The target is the ribosome association toxin RatA from Nannocystis.

Target sequence: MTAARVTLSAGSTRWALSAVAAAAIVAASTADAAAEAPKISTKITAKGEVVASVTLAAAPAAVREVLGSAERSHGLSPFTVSAKATPDGSCERVKLKTRGMLSPFELETRRCPTAHGWKETLIASEHFVEYWNEWVVEDTGAGGSTVTFRTRTMPNVAVPEAIIQSETKRVLAKLMHNLSAAVGGG

Starting minibinder: KLIKLLNVAGLFFAGSKRSVKRLEEFLAEYFKENPEDVEEYKRLKKEVPESFKEAFKLFDDDDDDD

Here is the predicted structure of the unmutated complex.
């Protein structure tokens, strides 16, 4: 009668789960990056947009399966607490909950398919004066994908634009690493 | 007012020690206009959730001066 072992409800197992989560975080280092790290480029355009690109062995269909889900695509960012999409014609409304320094905060966007990806624009936020992004997925012609993410994300506080751009480049590099893992590390 | 500022501004000053220094340099102008908030900031700084700090530590491409 292993069912009588409901003593597990005594609540000691949370430590094991914490250890597993910590190990998963560390796994992003050298093991999957060293020999086959994706080549990620980032740049800032003349209009102040931050652009990241990566070339992946995964076919465009596999990349689009991940990026076609607002929940999964936003889940690539470490700042996303949750993303919930509801239909809005050919688009989706996305209620996005973002990690803030002290507490999470919400914004709402509209995410629309485009010819080669998706474009997401701001409907409502108490924290951003500009927030949009665009994913573009293209076939390399050799069976893989070139994936580009372009954004401009401007807070309603006077952070110097150079700092915004620099930190956004760091976030987008991680975003692209996470995309590569989602489609290629399996 | 300070909490809203920190929530959004903190996104751009990731959780490494160097980023905290940059955040506090940014806040210096805010505290000139709002000197009463300095003590509130010191308290709130201690309350930054671990989940926020963990989200940023994976991006630390600076030499760890910690």
């Amino acid at each position: 009668m292993t069912a009588a072992r409901v003593t597990l409800s005594a609540g000691s197992t949370r430590w094991a789960l914490s250890a597993v989560a910590a190990a998963a975080i560390v796994a992003a280092s050298t093991a999957d990056a060293a020999a086959e790290a994706p080549k990620i480029s980032t740049k800032i355009t003349a209009k102040g947009e931050v652009v990241a690109s990566v070339t992946l062995a995964a076919a465009p269909a596999a990349v689009r399966e991940v990026l076609g889900s607002a929940e999964r695509s936003h889940g690539l960012s470490p700042f996303t607490v949750s993303a919930k999409a509801t239909p809005d014609g050919s688009c989706e409304r996305v209620k996005l909950k973002t990690r803030g320094m002290l507490s999470p905060f919400e914004l709402e966007t509209r995410r629309c398919p485009t010819a080669h990806g998706w474009k997401e624009t701001l409907i409502a936020s108490e924290h951003f004066v500009e927030y949009w992004n665009e994913w573009v997925v293209e076939d390399t012609g050799a069976g893989g994908s070139t994936v580009t993410f372009r954004t401009r994300t401007m807070p309603n506080v006077a952070v110097p634009e150079a700092i915004i751009q620099s930190e956004t480049k760091r976030v987008l590099a991680k975003l692209m690493h996470n995309l590569s893992a989602a489609v290629g590390g399996g | 007012k300070l909490i809203k500022l920190l929530n959004v501004a903190g996104l751009f000053f990731a959780g490494s020690k160097r980023s905290v220094k940059r955040l506090e340099e940014f806040l210096a102008e805010y505290f000139k206009e709002n000197p009463e908030d300095v003590e509130e900031y010191k308290r709130l700084k201690k309350e930054v959730p671990e989940s926020f700090k963990e989200a940023f530590k994976l991006f630390d491409d600076d030499d760890d001066d910690d």

Every structure and outcome here is a model's prediction, and none is a laboratory measurement.

## Variant 1

We mutate the binder's Leu6 to Met, Arg22 to Tyr and Phe26 to Asn. Predicted affinity is far lower, and the model finds no convincing complex. Leu6 originally rests against target Met101 and Leu102, and Phe26 covers target Val157, Ala158 and Val159. Polar asparagine probably suits that greasy patch poorly, though no mutation is isolated here.

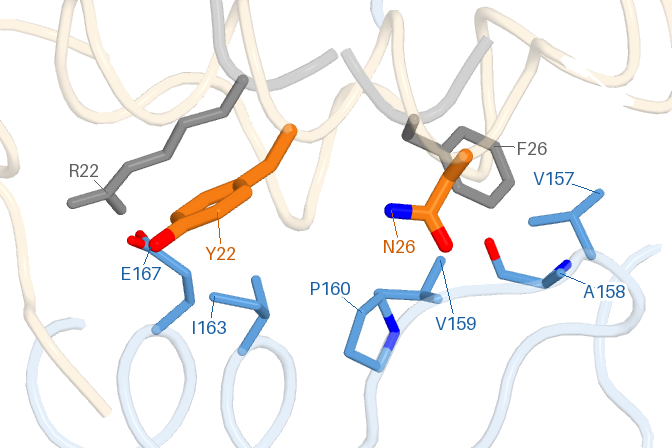
Phe26 to Asn and Arg22 to Tyr near target Val157, Val159 and Glu167, with old side chains gray, new ones orange and target residues blue. In every panel, a dashed line is a polar contact in that particular model; the text follows the consensus of the predictions, so the two can differ.

## Variant 2

Changing Ile3 to Lys and Gly10 to Tyr makes the modelled interaction weaker. Lys3 still meets target Leu102, while Tyr10 reaches target Phe79, Arg99, Gly100 and Met101, where glycine only grazed Met101. However, binder Leu44 and Pro49 lose target Leu102, so the new contacts may come at a price.

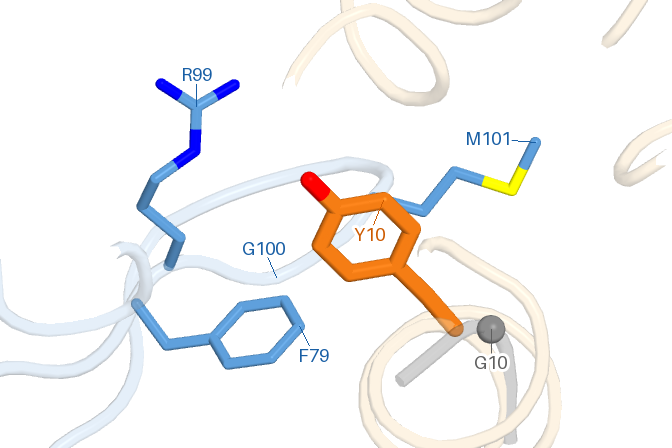
Gly10 to Tyr beside target Phe79, Arg99, Gly100 and Met101.

## Variant 3

Leu23 to Met with Leu58 to Ile is predicted to be tolerated, with no real gain. Met23 keeps the contact with target Met101, and Ile58 keeps target Lys174 while adding Pro78. Both swaps preserve hydrophobic character and roughly the same size. The starting design remains the running best.

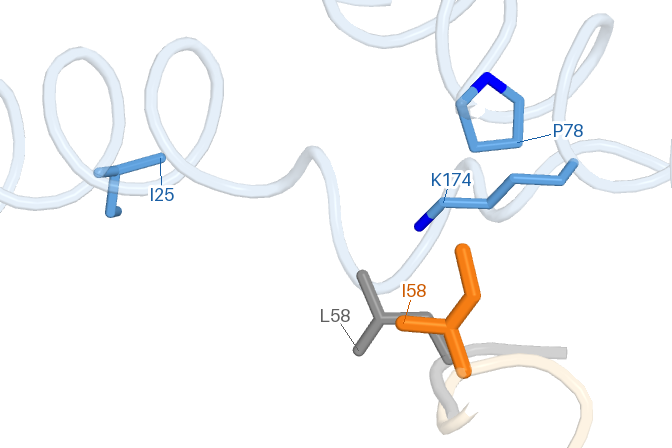
Leu58 to Ile near target Pro78 and Lys174.

## Variant 4

Leu23 to Pro, Phe26 to Met and Asp60 to Arg are together predicted to be severely damaging. With no reliable pose, we can only reason from the old contacts. Proline may disrupt the second helix where Leu23 meets target Met101, position 26 loses its ring, and Arg60 puts positive charge near target Arg170.

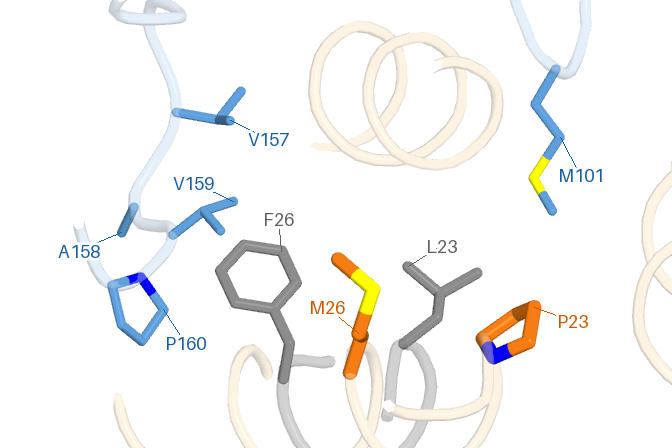
Phe26 to Met and Leu23 to Pro near target Met101 and Val157 through Pro160.

## Variant 5

With Leu11 to Ser, Phe26 to Leu and Phe56 to Tyr, the binder is predicted to bind more weakly. Ser11 only brushes target Phe105, which leucine sat against, and Tyr56 scarcely reaches target Phe79. Leu26 keeps target Val159 but trades Val157 and Ala158 for Pro160. The binder shifts and its Asn7 loses a hydrogen bond to target Ser103, suggesting a looser fit overall.

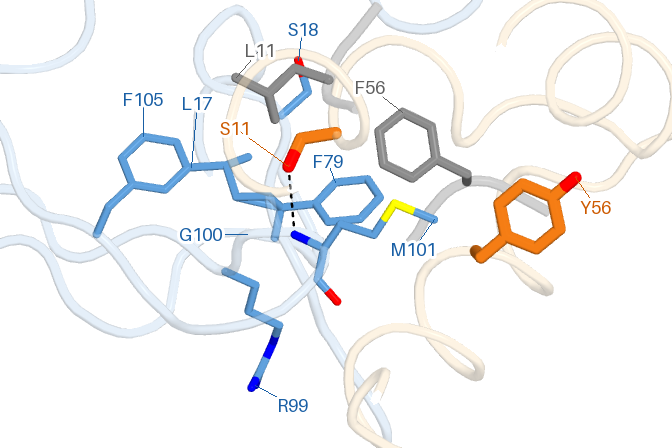
Leu11 to Ser and Phe56 to Tyr near target Phe79, Met101 and Phe105.

## Variant 6

Asn7 to Ser, Phe12 to Leu and Ser51 to Tyr are predicted to destabilize the complex greatly, leaving its geometry uncertain. Asn7 normally hydrogen bonds to the backbone of target Met101, Leu102 and Ser103, and to the Ser103 side chain. Serine is probably too short to reproduce that network, but the other mutations may contribute.

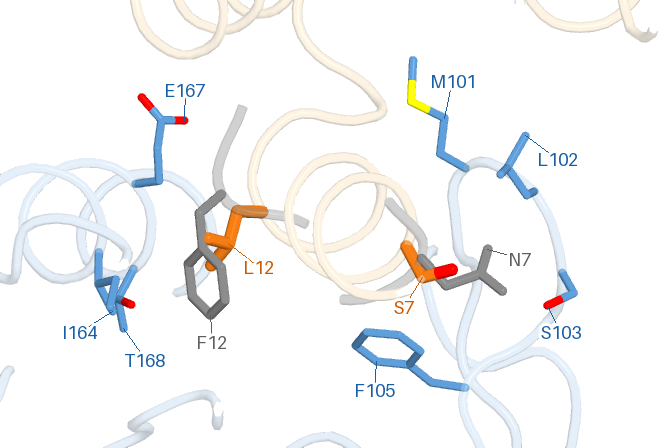
Asn7 to Ser and Phe12 to Leu near target Met101, Leu102, Ser103 and Ile164.

## Variant 7

Phe52 to Leu, on its own, lowers predicted affinity. The ring lies across target Gly100 and Met101, whereas leucine reaches only Met101. Nearby, binder Pro49 loses target Leu102, and binder Leu58 loses target Lys174. The ring therefore seems to help seat the whole fourth helix.

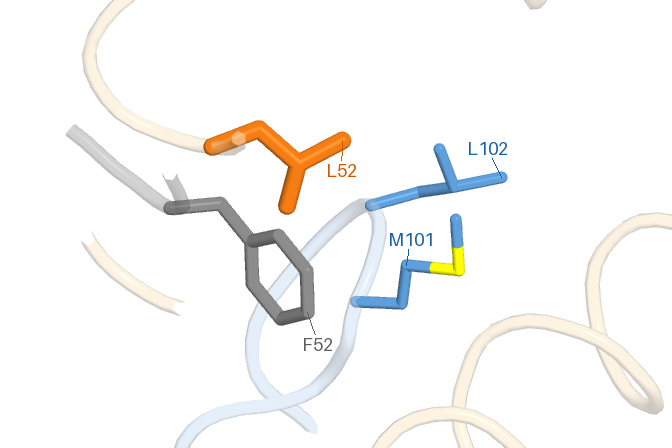
Phe52 to Leu near target Met101 and Leu102, with the old binder laid onto the new pose.

## Variant 8

Combining Ile3 to Pro, Phe12 to Leu and Phe52 to Tyr weakens the modelled interaction. Leu12 keeps target Pro155, Val159 and Ile164, and Tyr52 adds target Arg99. But Pro3 hardly reaches target Leu102, the pose moves, and binder Val8 loses target Phe128 and Val157. Proline may unsettle the start of the first helix.

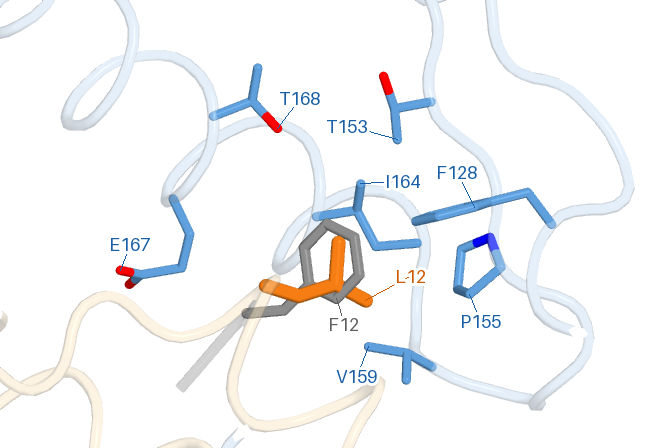
Phe12 to Leu among target Pro155, Val159 and Ile164.

## Variant 9

Gly10 to Tyr with Glu50 to Ala leaves predicted affinity about the same. Tyr10 again spans target Phe79 and Arg99 through Met101, now hydrogen bonding to Arg99, while position 50 stays off the interface. Binder Val48, Pro49 and Phe52 lose contacts with target Gly100 through Leu102, perhaps cancelling the gain. We keep the starting design.

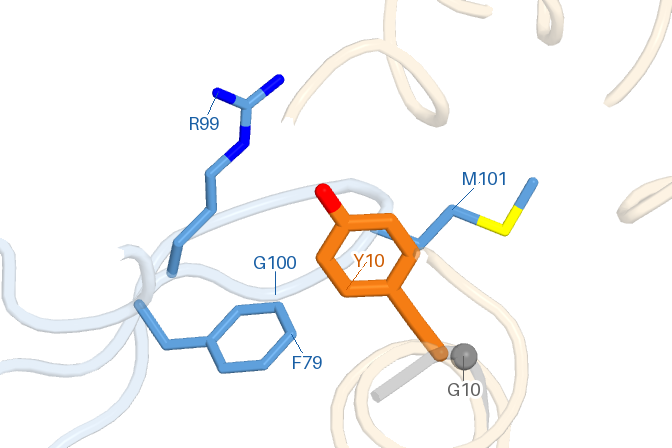
Gly10 to Tyr against target Phe79 and Arg99 through Met101.

## Variant 10

Val48 to Ile is predicted to be tolerated, but no better. Either side chain touches target Met101 from this binder loop, so the extra carbon apparently adds little. The running best is unchanged.

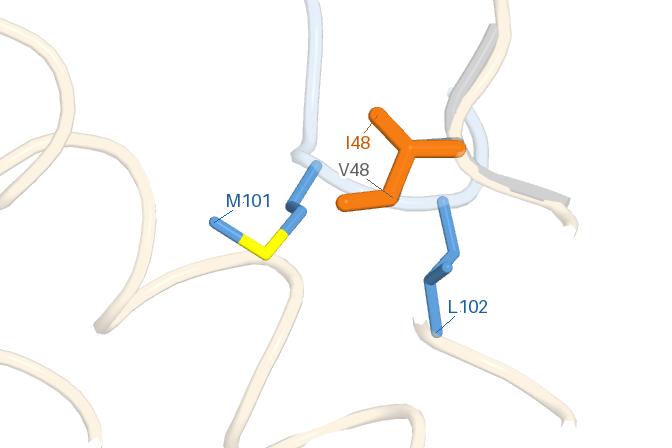
Val48 to Ile beside target Met101 and Leu102.

## Variant 11

With Gly10 to Tyr, Phe12 to Leu and Leu23 to Phe, the binder is predicted to bind more tightly. Tyr10 covers target Phe79 and Arg99 through Met101, Phe23 meets target Met101, and Leu12 keeps target Ile164 while giving up Pro155 and Val159. The pose shifts, bringing binder Phe13 against target Glu167. Tyr10 and Leu12 have each appeared without a gain, so Phe23 or the combination may be responsible. All three carry forward in the new running best.

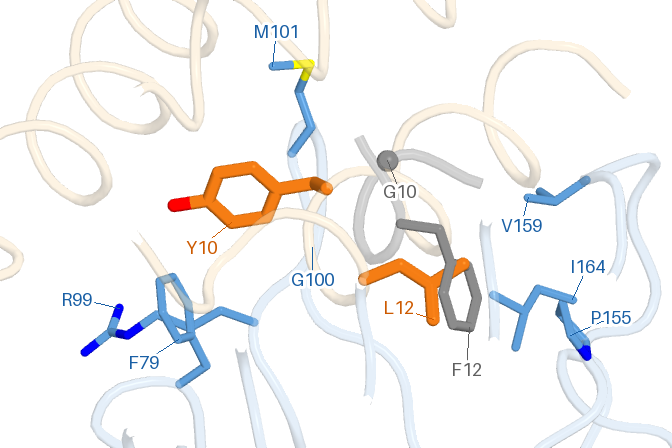
Phe12 to Leu and Gly10 to Tyr near target Phe79, Met101 and Ile164.

## Variant 12

Ile3 to Lys, now alone, is predicted to be damaging. Ile3 has no steady partner in the running best, while Lys3 and binder Leu6 both gain contact with target Leu102. These contacts do not explain the loss, but it suggests that Lys3 also hurt variant 2.

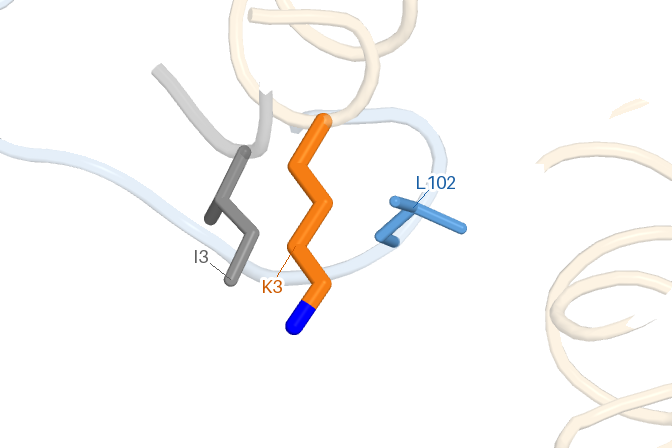
Ile3 to Lys beside target Leu102.

## Variant 13

For Val48 to Phe, the modelled interaction is essentially unchanged. The ring settles against target Leu102, which valine only skims. An added contact need not be a useful one, and we keep Val48.

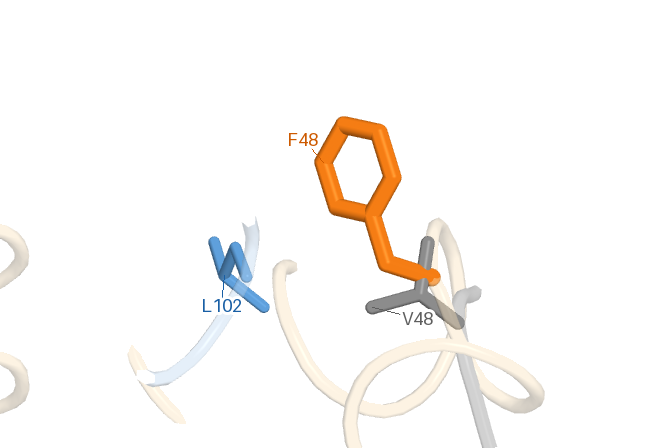
Val48 to Phe beside target Leu102.

## Variant 14

Leu12 to Asp, Ala14 to Phe and Ser16 to Trp make predicted affinity far lower, and no dependable pose emerges. Aspartate puts charge where leucine meets target Ile164. Phe14 may crowd target Phe79, and Trp16 removes the hydroxyl at a position that hydrogen bonds to target Arg170. Any of these could matter.

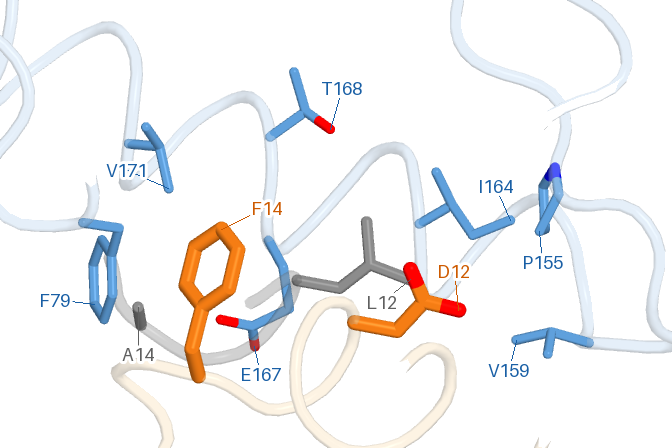
Leu12 to Asp and Ala14 to Phe near target Phe79, Val159 and Ile164.

## Variant 15

Tyr10 to Ile with Leu12 to Ala is predicted to destabilize the complex. Ile10 reaches the same target residues as tyrosine, while Ala12 trades target Ile164 for Val159, and binder Phe13 loses target Glu167. The smaller side chains probably fill the interface less completely.

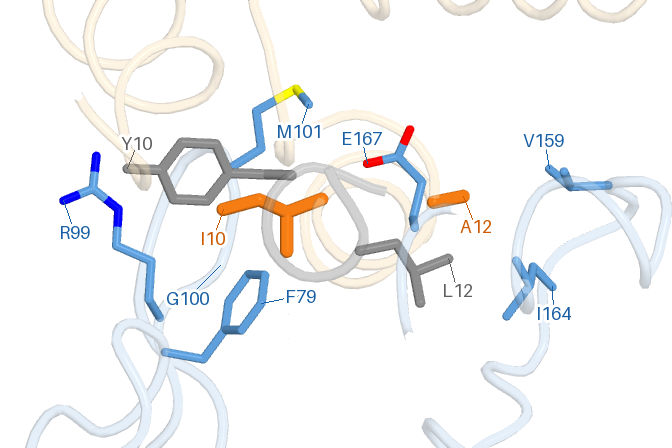
Tyr10 to Ile and Leu12 to Ala near target Phe79, Met101, Val159 and Ile164.

## Variant 16

Asp62 to Leu is predicted to be advantageous. Aspartate forms a salt bridge with target Lys174, whereas leucine lies against target Pro78 and Phe79. Covering that hydrophobic surface is plausibly worth more than a charge pair that competes with water. Leu62 joins the running best.

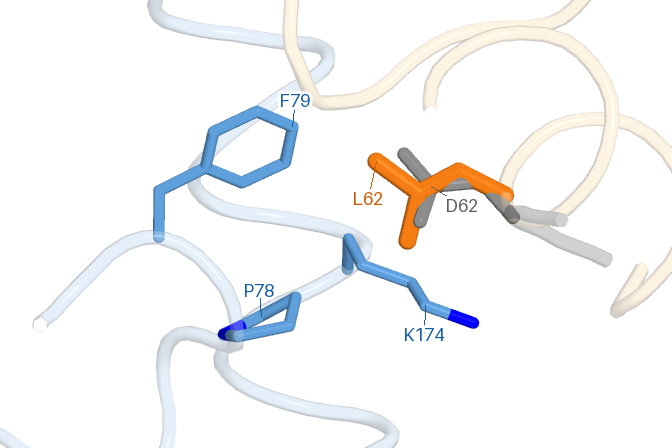
Asp62 to Leu near target Pro78, Phe79 and Lys174.

## Variant 17

With Glu25 to Ala and Asp65 to Glu, the modelled interaction gets stronger. The longer Glu65 forms a salt bridge with target Lys174, which aspartate hardly reached. Position 25 has no steady target contact either way, but alanine may favor its helix, so the credit cannot be divided. Both mutations carry forward.

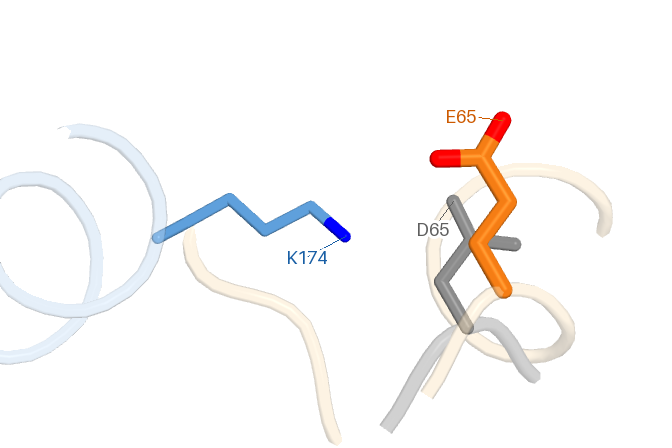
Asp65 to Glu beside target Lys174.

## Variant 18

With Val48 to Ile and Phe52 to Leu, the binder is predicted to bind much more weakly. Phe52 rests on target Met101 and Leu102, but Leu52 only grazes Met101. Ile48 now touches target Met101, and the pose shifts. In the starting design Ile48 was neutral and Leu52 damaging, so the lost ring is the likelier cause.

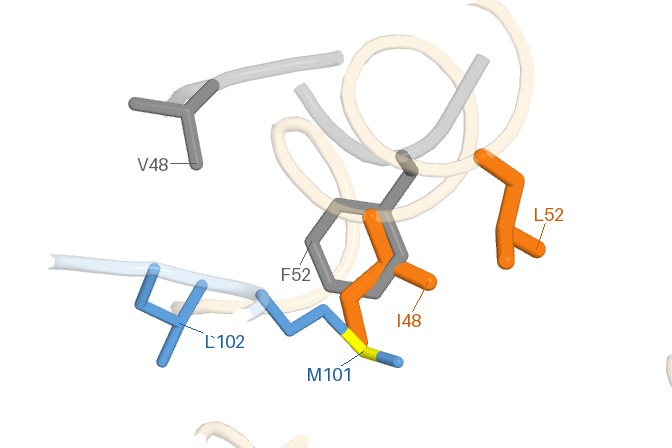
Phe52 to Leu and Val48 to Ile near target Met101 and Leu102, with the old binder laid onto the new pose.

## What this target wants

The overall best is variant 17, carrying Gly10 to Tyr, Phe12 to Leu, Leu23 to Phe, Glu25 to Ala, Asp62 to Leu and Asp65 to Glu. Its interface is confidently modelled, and it is predicted to bind far more tightly than the start.

Final sequence: KLIKLLNVAYLLFAGSKRSVKRFEAFLAEYFKENPEDVEEYKRLKKEVPESFKEAFKLFDDLDDED

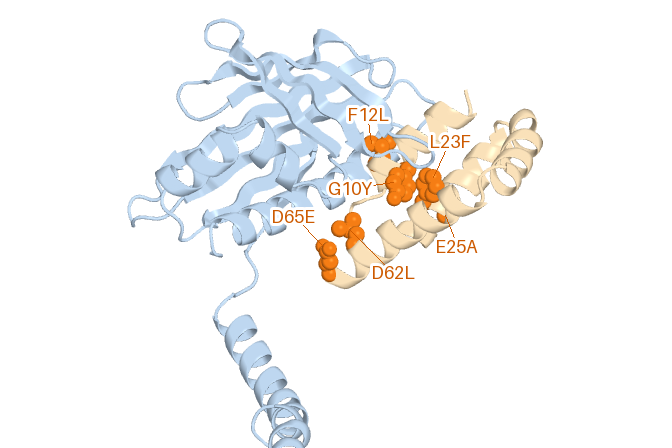
The final complex, with the target pale blue, the binder pale orange and the side chains that differ from the start as orange spheres.

The predictions favor a binder that surrounds target Met101 with large side chains: Tyr10, Phe23, Phe56 and especially Phe52. Beside them, the amide of binder Asn7 hydrogen bonds to the target loop from Met101 to Ser103.

They also favor hydrophobic cover on either side. Binder Leu11, Phe59 and Leu62 meet target Phe79, while binder Val8, Leu12 and Phe26 cover the patch around target Val157 and Val159. Charge fits at the rim, where binder Glu65 and Asp66 pair with target Lys174.

The clearest things to avoid are leucine at binder position 52 and lysine at position 3, while extra bulk at position 48 brings no predicted gain. On evidence from combined mutations only, the predictions also argue against shortening Asn7, putting proline in the helices, and placing small or polar side chains at positions 11, 12 and 26.